The target is an EthD domain-containing protein from Helotiales fungi, and the binder is a nanobody.

Target sequence: MAPTTVTFLYPVVPVTSKPFNFEYYLATHMPWVQKSWSKFGLQKWEVMKLDPVGGYTTELIMHWESLEAFRKALEEDSVDIMADIPNFSTVSPVQIWGDVVGGN

Starting nanobody: QVQLQESGGGLVQAGGSLRLSCAASGSTLKTMANGWYRQAPGKEREQVAGIAILGETAYADSVKGRFTISRDNDTVYLQMNSLKPEDTAVYYCAADPFLGLISREDYKYWGQGTQVTVSS

Predicted complex (target, then binder):
């Protein structure tokens, strides 16, 4: 099984909307995600504040043992985690993923 | 597990309206992405509308301005106005906790489908 990254990208929002709440995300949401999903094979995560010219403000990269491991976590332990999104974002993320085919 | 069941299909004259419903059991739809798909005989299944977990919507160009997707906790709706014979198809409801507005053929949960027939 190939190691897989899963990336969540949060789009820019109108200036009249609340910005992405990095403080809540890093202090509350991501520790919960790590606690809940480590048993399924989440190995590492990184959160980036992005230059918004690309259309996104926030990127989460997760490193998983495999895509199958991520899908199992979603099936078994995702309802409450996904329900938390309104506490830090006013927009839904875009998800992309792929097998790691190189690196150091 | 989530089970999805569509209802509200039937025969309607061109220019008419139908409202499709998709009821979920086993979990709630409010924490999932949802979509409506259709498949006409001899054609590939196509997404006509999607709604992301925070309520953003997207539509196929062929239905923009005529169809509206909406959702409550356990039911997704498709309001179809100004129907055309070209809208004749089996309509499917789909849901996935992973997908947003991006159209995918690999949604985890699918309904059985409901027939919509639009006569001239």
């Amino acid at each position: 099984m190939a190691p897989t990254t899963v990336t969540f990208l949060y789009p820019v929002v109108p200036v009249t909307s609340k910005p992405f709440n990095f403080e809540y995300y890093l202090a509350t949401h991501m520790p919960w995600v790590q606690k809940s999903w480590s048993k399924f094979g989440l190995q590492k995560w990184e959160v980036m504040k992005l230059d918004p010219v690309g259309g996104y403000t926030t990127e989460l990269i997760m490193h998983w043992e495999s895509l199958e491991a991520f899908r199992k976590a979603l099936e078994e332990d995702s309802v409450d985690i996904m329900a938390d999104i309104p506490n830090f974002s006013t927009v839904s993320p875009v998800q992309i993923w792929g097998d790691v085919v190189g690196g150091n | 597990q989530v089970q999805l069941q569509e209802s509200g299909g039937g025969l309607v004259q061109a220019g008419g309206s139908l409202r499709l419903s998709c009821a979920a059991s086993g979990s709630t739809l409010k924490t999932m992405a949802n979509g409506w798909y259709r498949q006409a005989p001899g054609k590939e299944r196509e997404q006509v509308a999607g709604i992301a977990i925070l309520g953003e919507t997207a539509y196929a160009d062929s239905v923009k301005g005529r169809f509206t997707i909406s959702r409550d906790n356990d039911t997704v709706y498709l309001q179809m106005n100004s129907l055309k014979p070209e809208d004749t198809a089996v309509y499917y409801c789909a849901a996935d906790p992973f997908l947003g507005l991006i159209s995918r053929e690999d949604y985890k949960y699918w309904g059985q489908g409901t027939q919509v027939t639009v006569s001239s």

The site spans a helical stretch of the target from Leu67 to Pro86, a loop from Ser89 to Pro93, and a strand carrying Val94, Gln95 and Trp97. Residues are numbered sequentially along each chain, not by an antibody scheme. All structures and binding effects here are computed, not measured. Each variant is compared with its parent, the best design so far.

Does the E56K+R104Y variant bind the target more tightly than the parent does?

Prediction: No, far less tightly. The parent's Glu56, in CDR2, packs against the target's Val91 and Ser92 and hydrogen-bonds to Ser92's side chain and backbone. Its Arg104, in CDR3, rests on the target's Trp97. The variant finds no reliable pose, perhaps because lysine cannot accept hydrogen bonds as glutamate does.

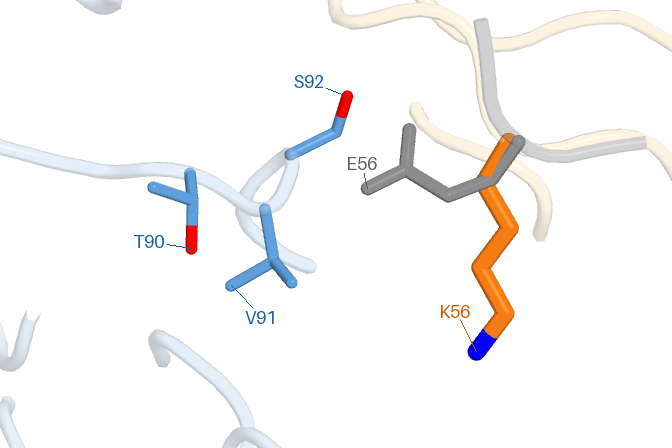
E56K, overlaid on the parent's pose near the target's Val91 and Ser92, with the old side chain gray, the new one orange and target residues blue. Each close-up shows one of several predicted models, with close polar atoms joined by dashes; the text counts only contacts that most of the models share.

What happens to binding when the binder carries T31P+I102V?

Prediction: It probably deteriorates, and the placement becomes uncertain. In the parent, CDR1's Thr31 touches the target's Ala83, while CDR3's Ile102 has no steady contact. Proline restricts the backbone and might distort CDR1.

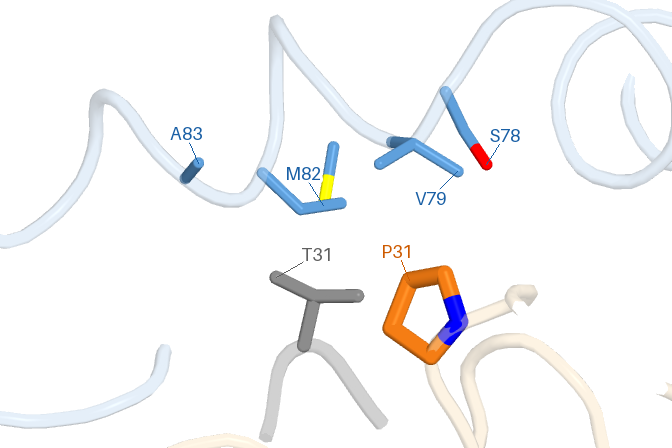
T31P beside the target's Val79, Met82 and Ala83.

Would T31H+L54I+L99T be a gain or a loss?

Prediction: A large loss, with no dependable pose. The parent's Leu54, in CDR2, nestles among the target's Ile85, Pro86, Thr90, Val91 and Ser92, and makes a backbone hydrogen bond to Ser92. Isoleucine branches closer to the backbone and may fit poorly, though the binder's Thr31 and lightly engaged Leu99 change too.

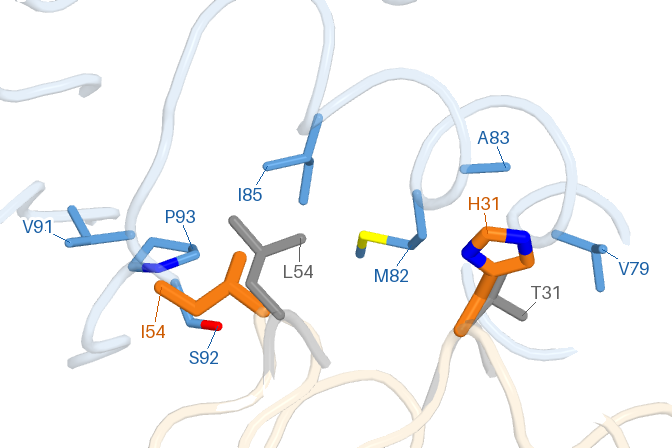
L54I and T31H, overlaid on the parent's pose near the target's Ala83, Ile85 and Ser92.

True or false: the T31W+G100Y variant binds less tightly than the parent does.

Prediction: False; binding is roughly equal. The binder's Trp31 reaches the target's Met82 as well as Ala83. Its Tyr100 lies against the target's Val94 but loses glycine's backbone hydrogen bond to Gln95. The binder's Leu99 and Ile53 gain backbone bonds to the target's Gln95 and Ser92, respectively, while its Lys108 nears the target's like-charged Arg71. These changes may cancel, and the parent stays.

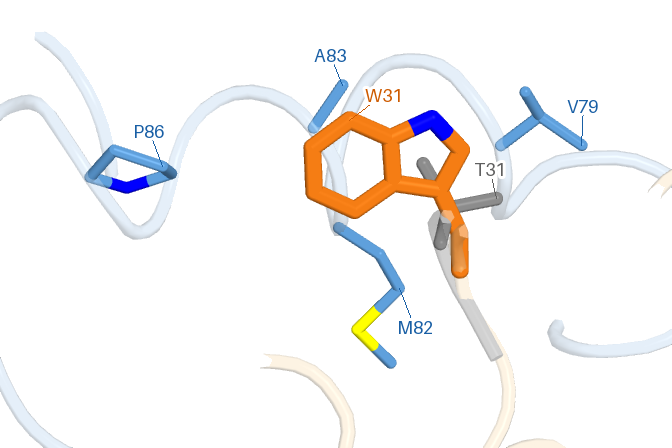
T31W beside the target's Met82 and Ala83.

What does L54Q+E56Y+I102Y do to the interaction?

Prediction: It loosens it greatly, leaving no convincing pose. Glutamine puts a polar group into the binder Leu54's largely nonpolar niche, and tyrosine removes the Glu56 carboxylate that bonds to the target's Ser92. Either could be responsible.

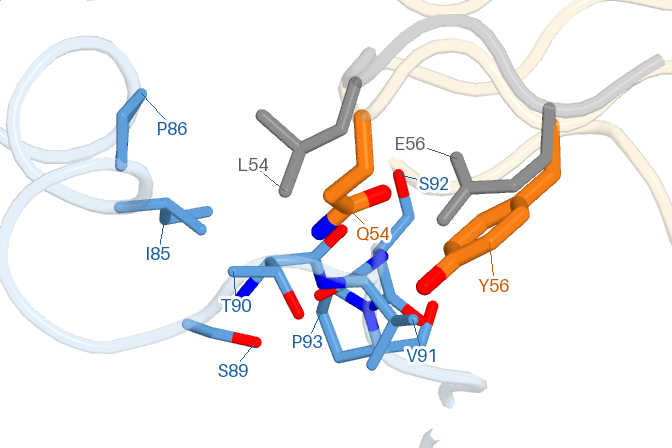
L54Q and E56Y, overlaid on the parent's pose near the target's Ile85, Val91 and Ser92.

Does E56I+P97R+F98Y cost us anything in binding?

Prediction: Yes, a great deal, and the pose is unresolved. In the parent's CDR3, Pro97 touches the target's Leu74, and Phe98 sits among the target's Val6, Phe70, Leu74, Gln95 and Trp97. Tyrosine brings a hydroxyl into that mostly hydrophobic pocket, while isoleucine at binder position 56 cannot make glutamate's hydrogen bonds. The three effects cannot be separated.

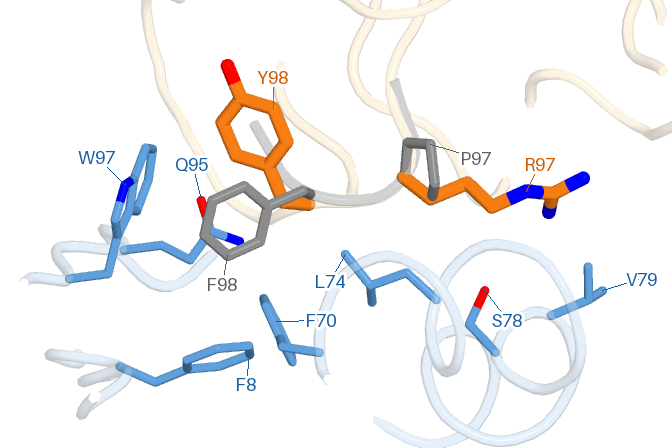
F98Y and P97R, overlaid on the parent's pose near the target's Phe70, Leu74 and Trp97.

Does the I53A+F98Y variant bind more tightly than the parent does?

Prediction: No, much less tightly, and it does not dock reliably. The parent's Ile53 only grazes the target's Met82, Ile85 and Ser92. Suspicion therefore falls on burying the binder's Tyr98 hydroxyl, although Ile53 could help shape CDR2.

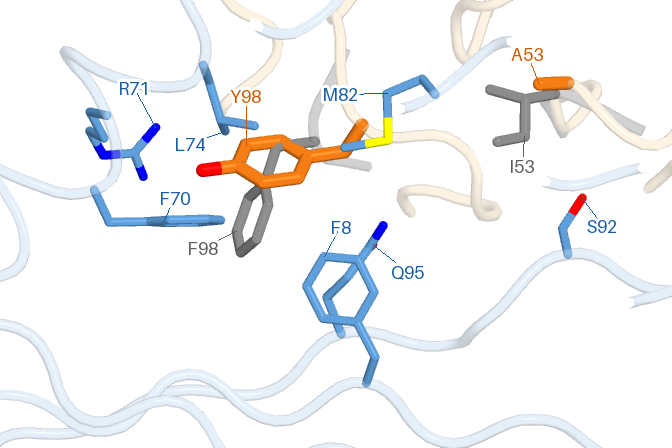
F98Y and I53A, overlaid on the parent's pose near the target's Phe70, Leu74 and Met82.

What happens to binding with L54S+E56R+L99F?

Prediction: It probably deteriorates sharply, with no settled pose. Serine offers little of the binder Leu54's packing surface, and arginine reverses Glu56's charge beside the target's Ser92. Phenylalanine also enlarges the binder's Leu99, which merely brushed the target's Gln95 and Trp97.

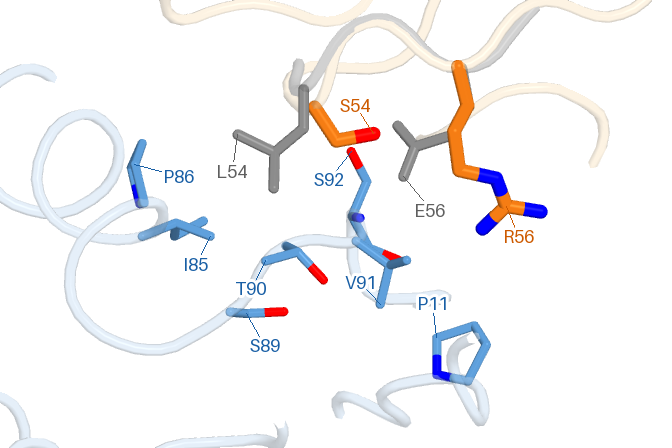
L54S and E56R, overlaid on the parent's pose near the target's Ile85, Val91 and Ser92.

Would T31I+L54F+F98Y be a gain or a loss?

Prediction: A large loss, with the binder's placement in doubt. Both of its main hydrophobic contacts change: a ring may crowd Leu54's niche, and Tyr98 again brings a hydroxyl toward the target's Phe70 and Leu74.

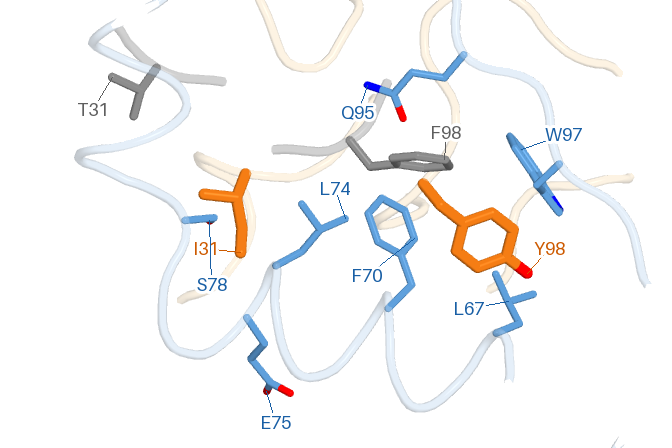
F98Y and T31I, with target residues including Phe70, Leu74 and Trp97.

True or false: the I53M+L54F+G100A variant binds less tightly than the parent does.

Prediction: True, and no trustworthy pose emerges. The binder keeps Phe98, but its Phe54 may be too bulky beside the target's Ile85 and Pro86. Methionine alters a marginal contact, and alanine replaces the glycine whose backbone bonds to the target's Gln95.

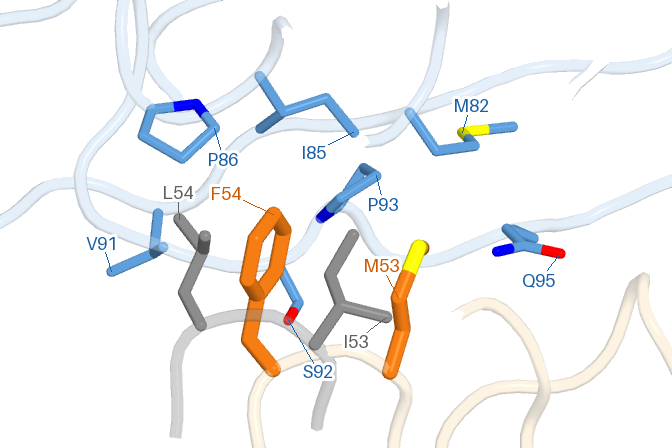
L54F and I53M near the target's Met82, Ile85 and Pro86.

What does E56V+I102W+K108R do to the interaction?

Prediction: It loosens it severely, and the pose is undetermined. Arginine could in principle preserve the salt bridge from the binder's Lys108 to the target's Glu75. Losing Glu56's hydrogen bonds to the target's Ser92 seems the likelier cause, though the bulky binder Trp102 may contribute.

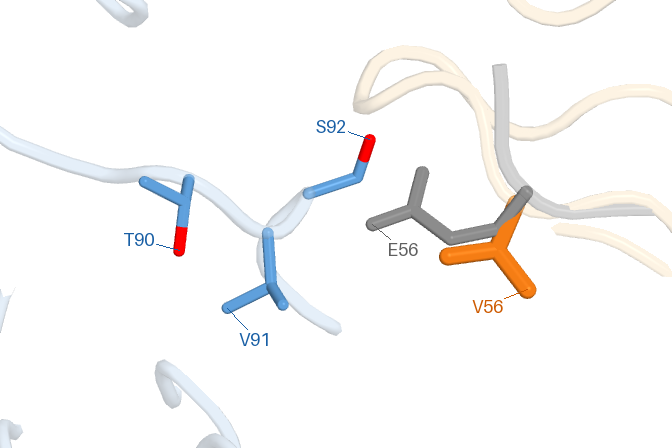
E56V, overlaid on the parent's pose near the target's Thr90, Val91 and Ser92.

Does T31S+L54R+R104K cost us anything?

Prediction: Yes, much binding is lost, along with any clear pose. The binder's contacts with the target's Ala83 and Trp97 undergo conservative swaps, but Arg54 puts a long, charged side chain where leucine packed, a plausible mismatch.

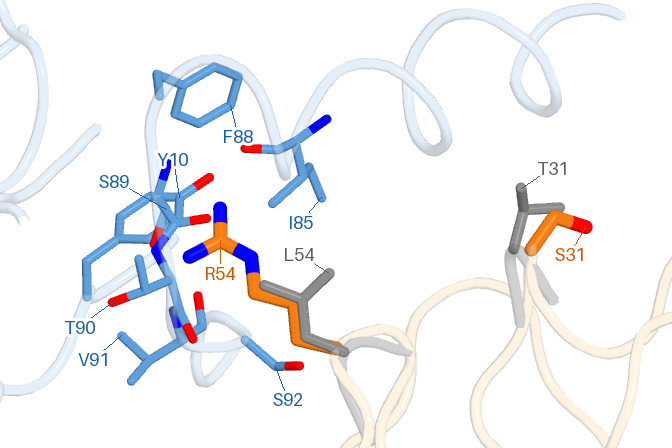
L54R and T31S, overlaid on the parent's pose near the target's Ile85, Val91 and Ser92.

Does the T31Y+P97R+K108Y variant bind more tightly than the parent does?

Prediction: Yes, more tightly. The binder's Arg97 keeps proline's contact with the target's Leu74 and takes over the salt bridge to Glu75 from Lys108. Its Tyr108 packs against the target's Arg71, and its Tyr109 gains a hydrogen bond to Glu75. Its Tyr31 reaches the target's Val79 as well as Ala83. The positive charge may be better placed now, and the earlier loss with P97R probably reflects its companion mutations. This variant becomes the parent.

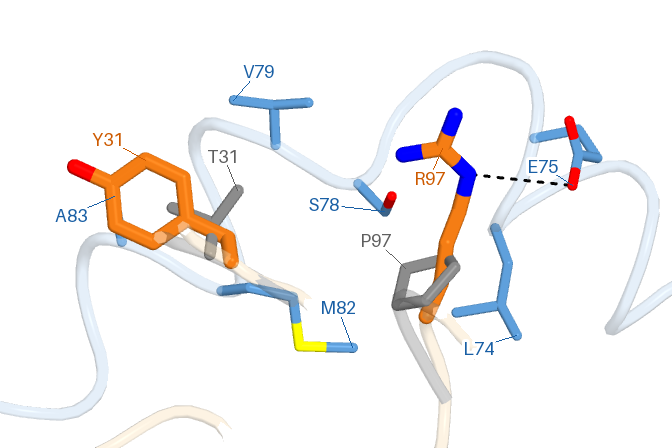
P97R and T31Y beside the target's Leu74, Glu75, Val79 and Ala83.

What happens to binding with D96N+R97L+L99R?

Prediction: It probably deteriorates greatly. The binder's Asn96 loses aspartate's salt bridge to the target's Arg71. Its Leu97 still touches the target's Leu74 but cannot pair with Glu75, and its Arg99 only skims the target's Gln95 and Trp97. The pose shifts, and the binder's Arg104 leaves Trp97. Removing two charge pairs is the likely explanation.

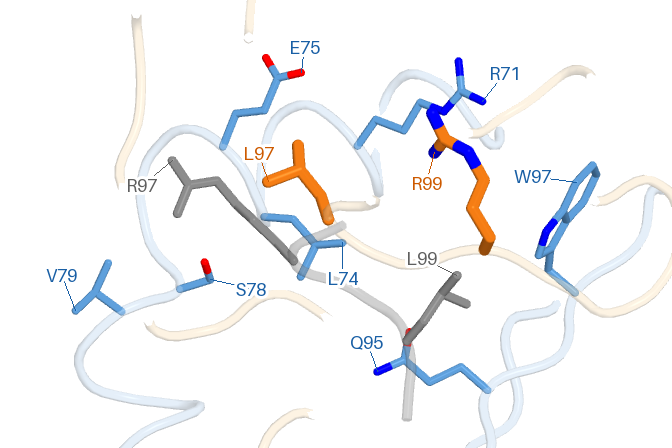
R97L and L99R near the target's Leu74, Glu75, Gln95 and Trp97.

Would Y31T+S103R be a gain or a loss?

Prediction: A gain. The restored binder Thr31 touches the target's Met82 and Ala83, giving up Val79. Neither serine nor arginine at binder position 103 makes steady contact. The binder's Tyr109 now packs against the target's Glu75, while its Arg104 leaves the target's Trp97. These contacts do not clearly explain the gain. Both mutations carry forward.

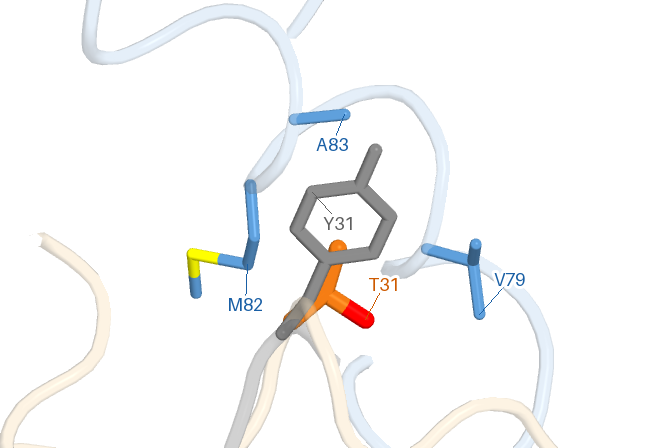
Y31T beside the target's Val79, Met82 and Ala83.

True or false: the A52Q+L101Y+Y107F variant binds less tightly than the parent does.

Prediction: False; it binds more tightly. In CDR2, Gln52 packs against the target's Ser92, which alanine scarcely reached. In CDR3, Tyr101 rests on the target's Val94, whereas leucine only grazed Trp97, and Gly100 gains a backbone-to-backbone hydrogen bond with the target's Gln95. The binder's position 107 still has no steady contact. Fuller coverage of the loop and strand may explain the gain, and all three mutations are kept.

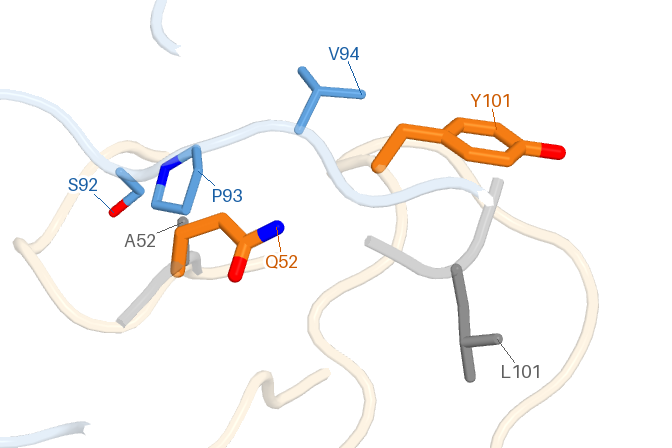
L101Y and A52Q near the target's Ser92, Pro93 and Val94, with the parent overlaid on the new pose.

This last variant is the best overall, with a confidently modelled interface and far better predicted binding than the start. It carries A52Q+P97R+L101Y+S103R+Y107F+K108Y.

Final nanobody: QVQLQESGGGLVQAGGSLRLSCAASGSTLKTMANGWYRQAPGKEREQVAGIQILGETAYADSVKGRFTISRDNDTVYLQMNSLKPEDTAVYYCAADRFLGYIRREDFYYWGQGTQVTVSS

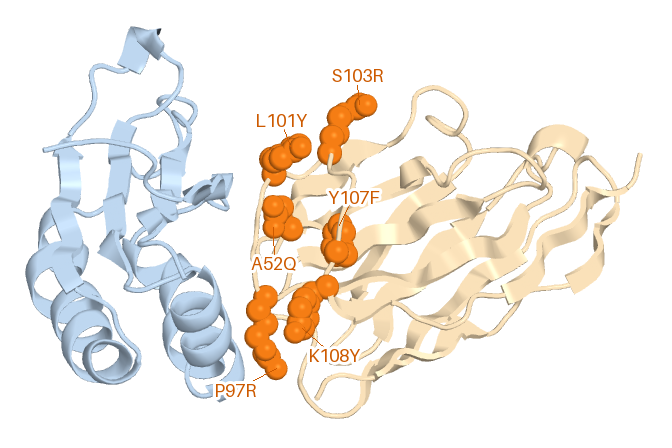
The final complex, with the target pale blue, the binder pale orange and side chains that differ from the start as orange spheres.

For this target, the predictions favor two hydrophobic anchors on the binder: Leu54 against the target's Ile85, Pro86 and the adjoining loop, and Phe98 among the target's Leu67, Phe70, Leu74 and Trp97. They also favor the binder's Glu56 for hydrogen bonding to the target's Ser92. Every variant altering one of these three fares worse, although no mutation is tested alone.

On the helix, the predictions favor complementary charges, with the binder's Asp96 facing the target's Arg71 and its Arg97 facing Glu75, supported by tyrosines at binder positions 108 and 109. Along the loop and strand, they favor binder backbone hydrogen bonds to Gln95, with the binder's Gln52 and Tyr101 covering Ser92 and Val94. Binder position 31 appears more tolerant, and threonine suffices. The changes to avoid are reshaping Leu54, replacing Glu56, adding a hydroxyl to Phe98 and removing both salt bridges.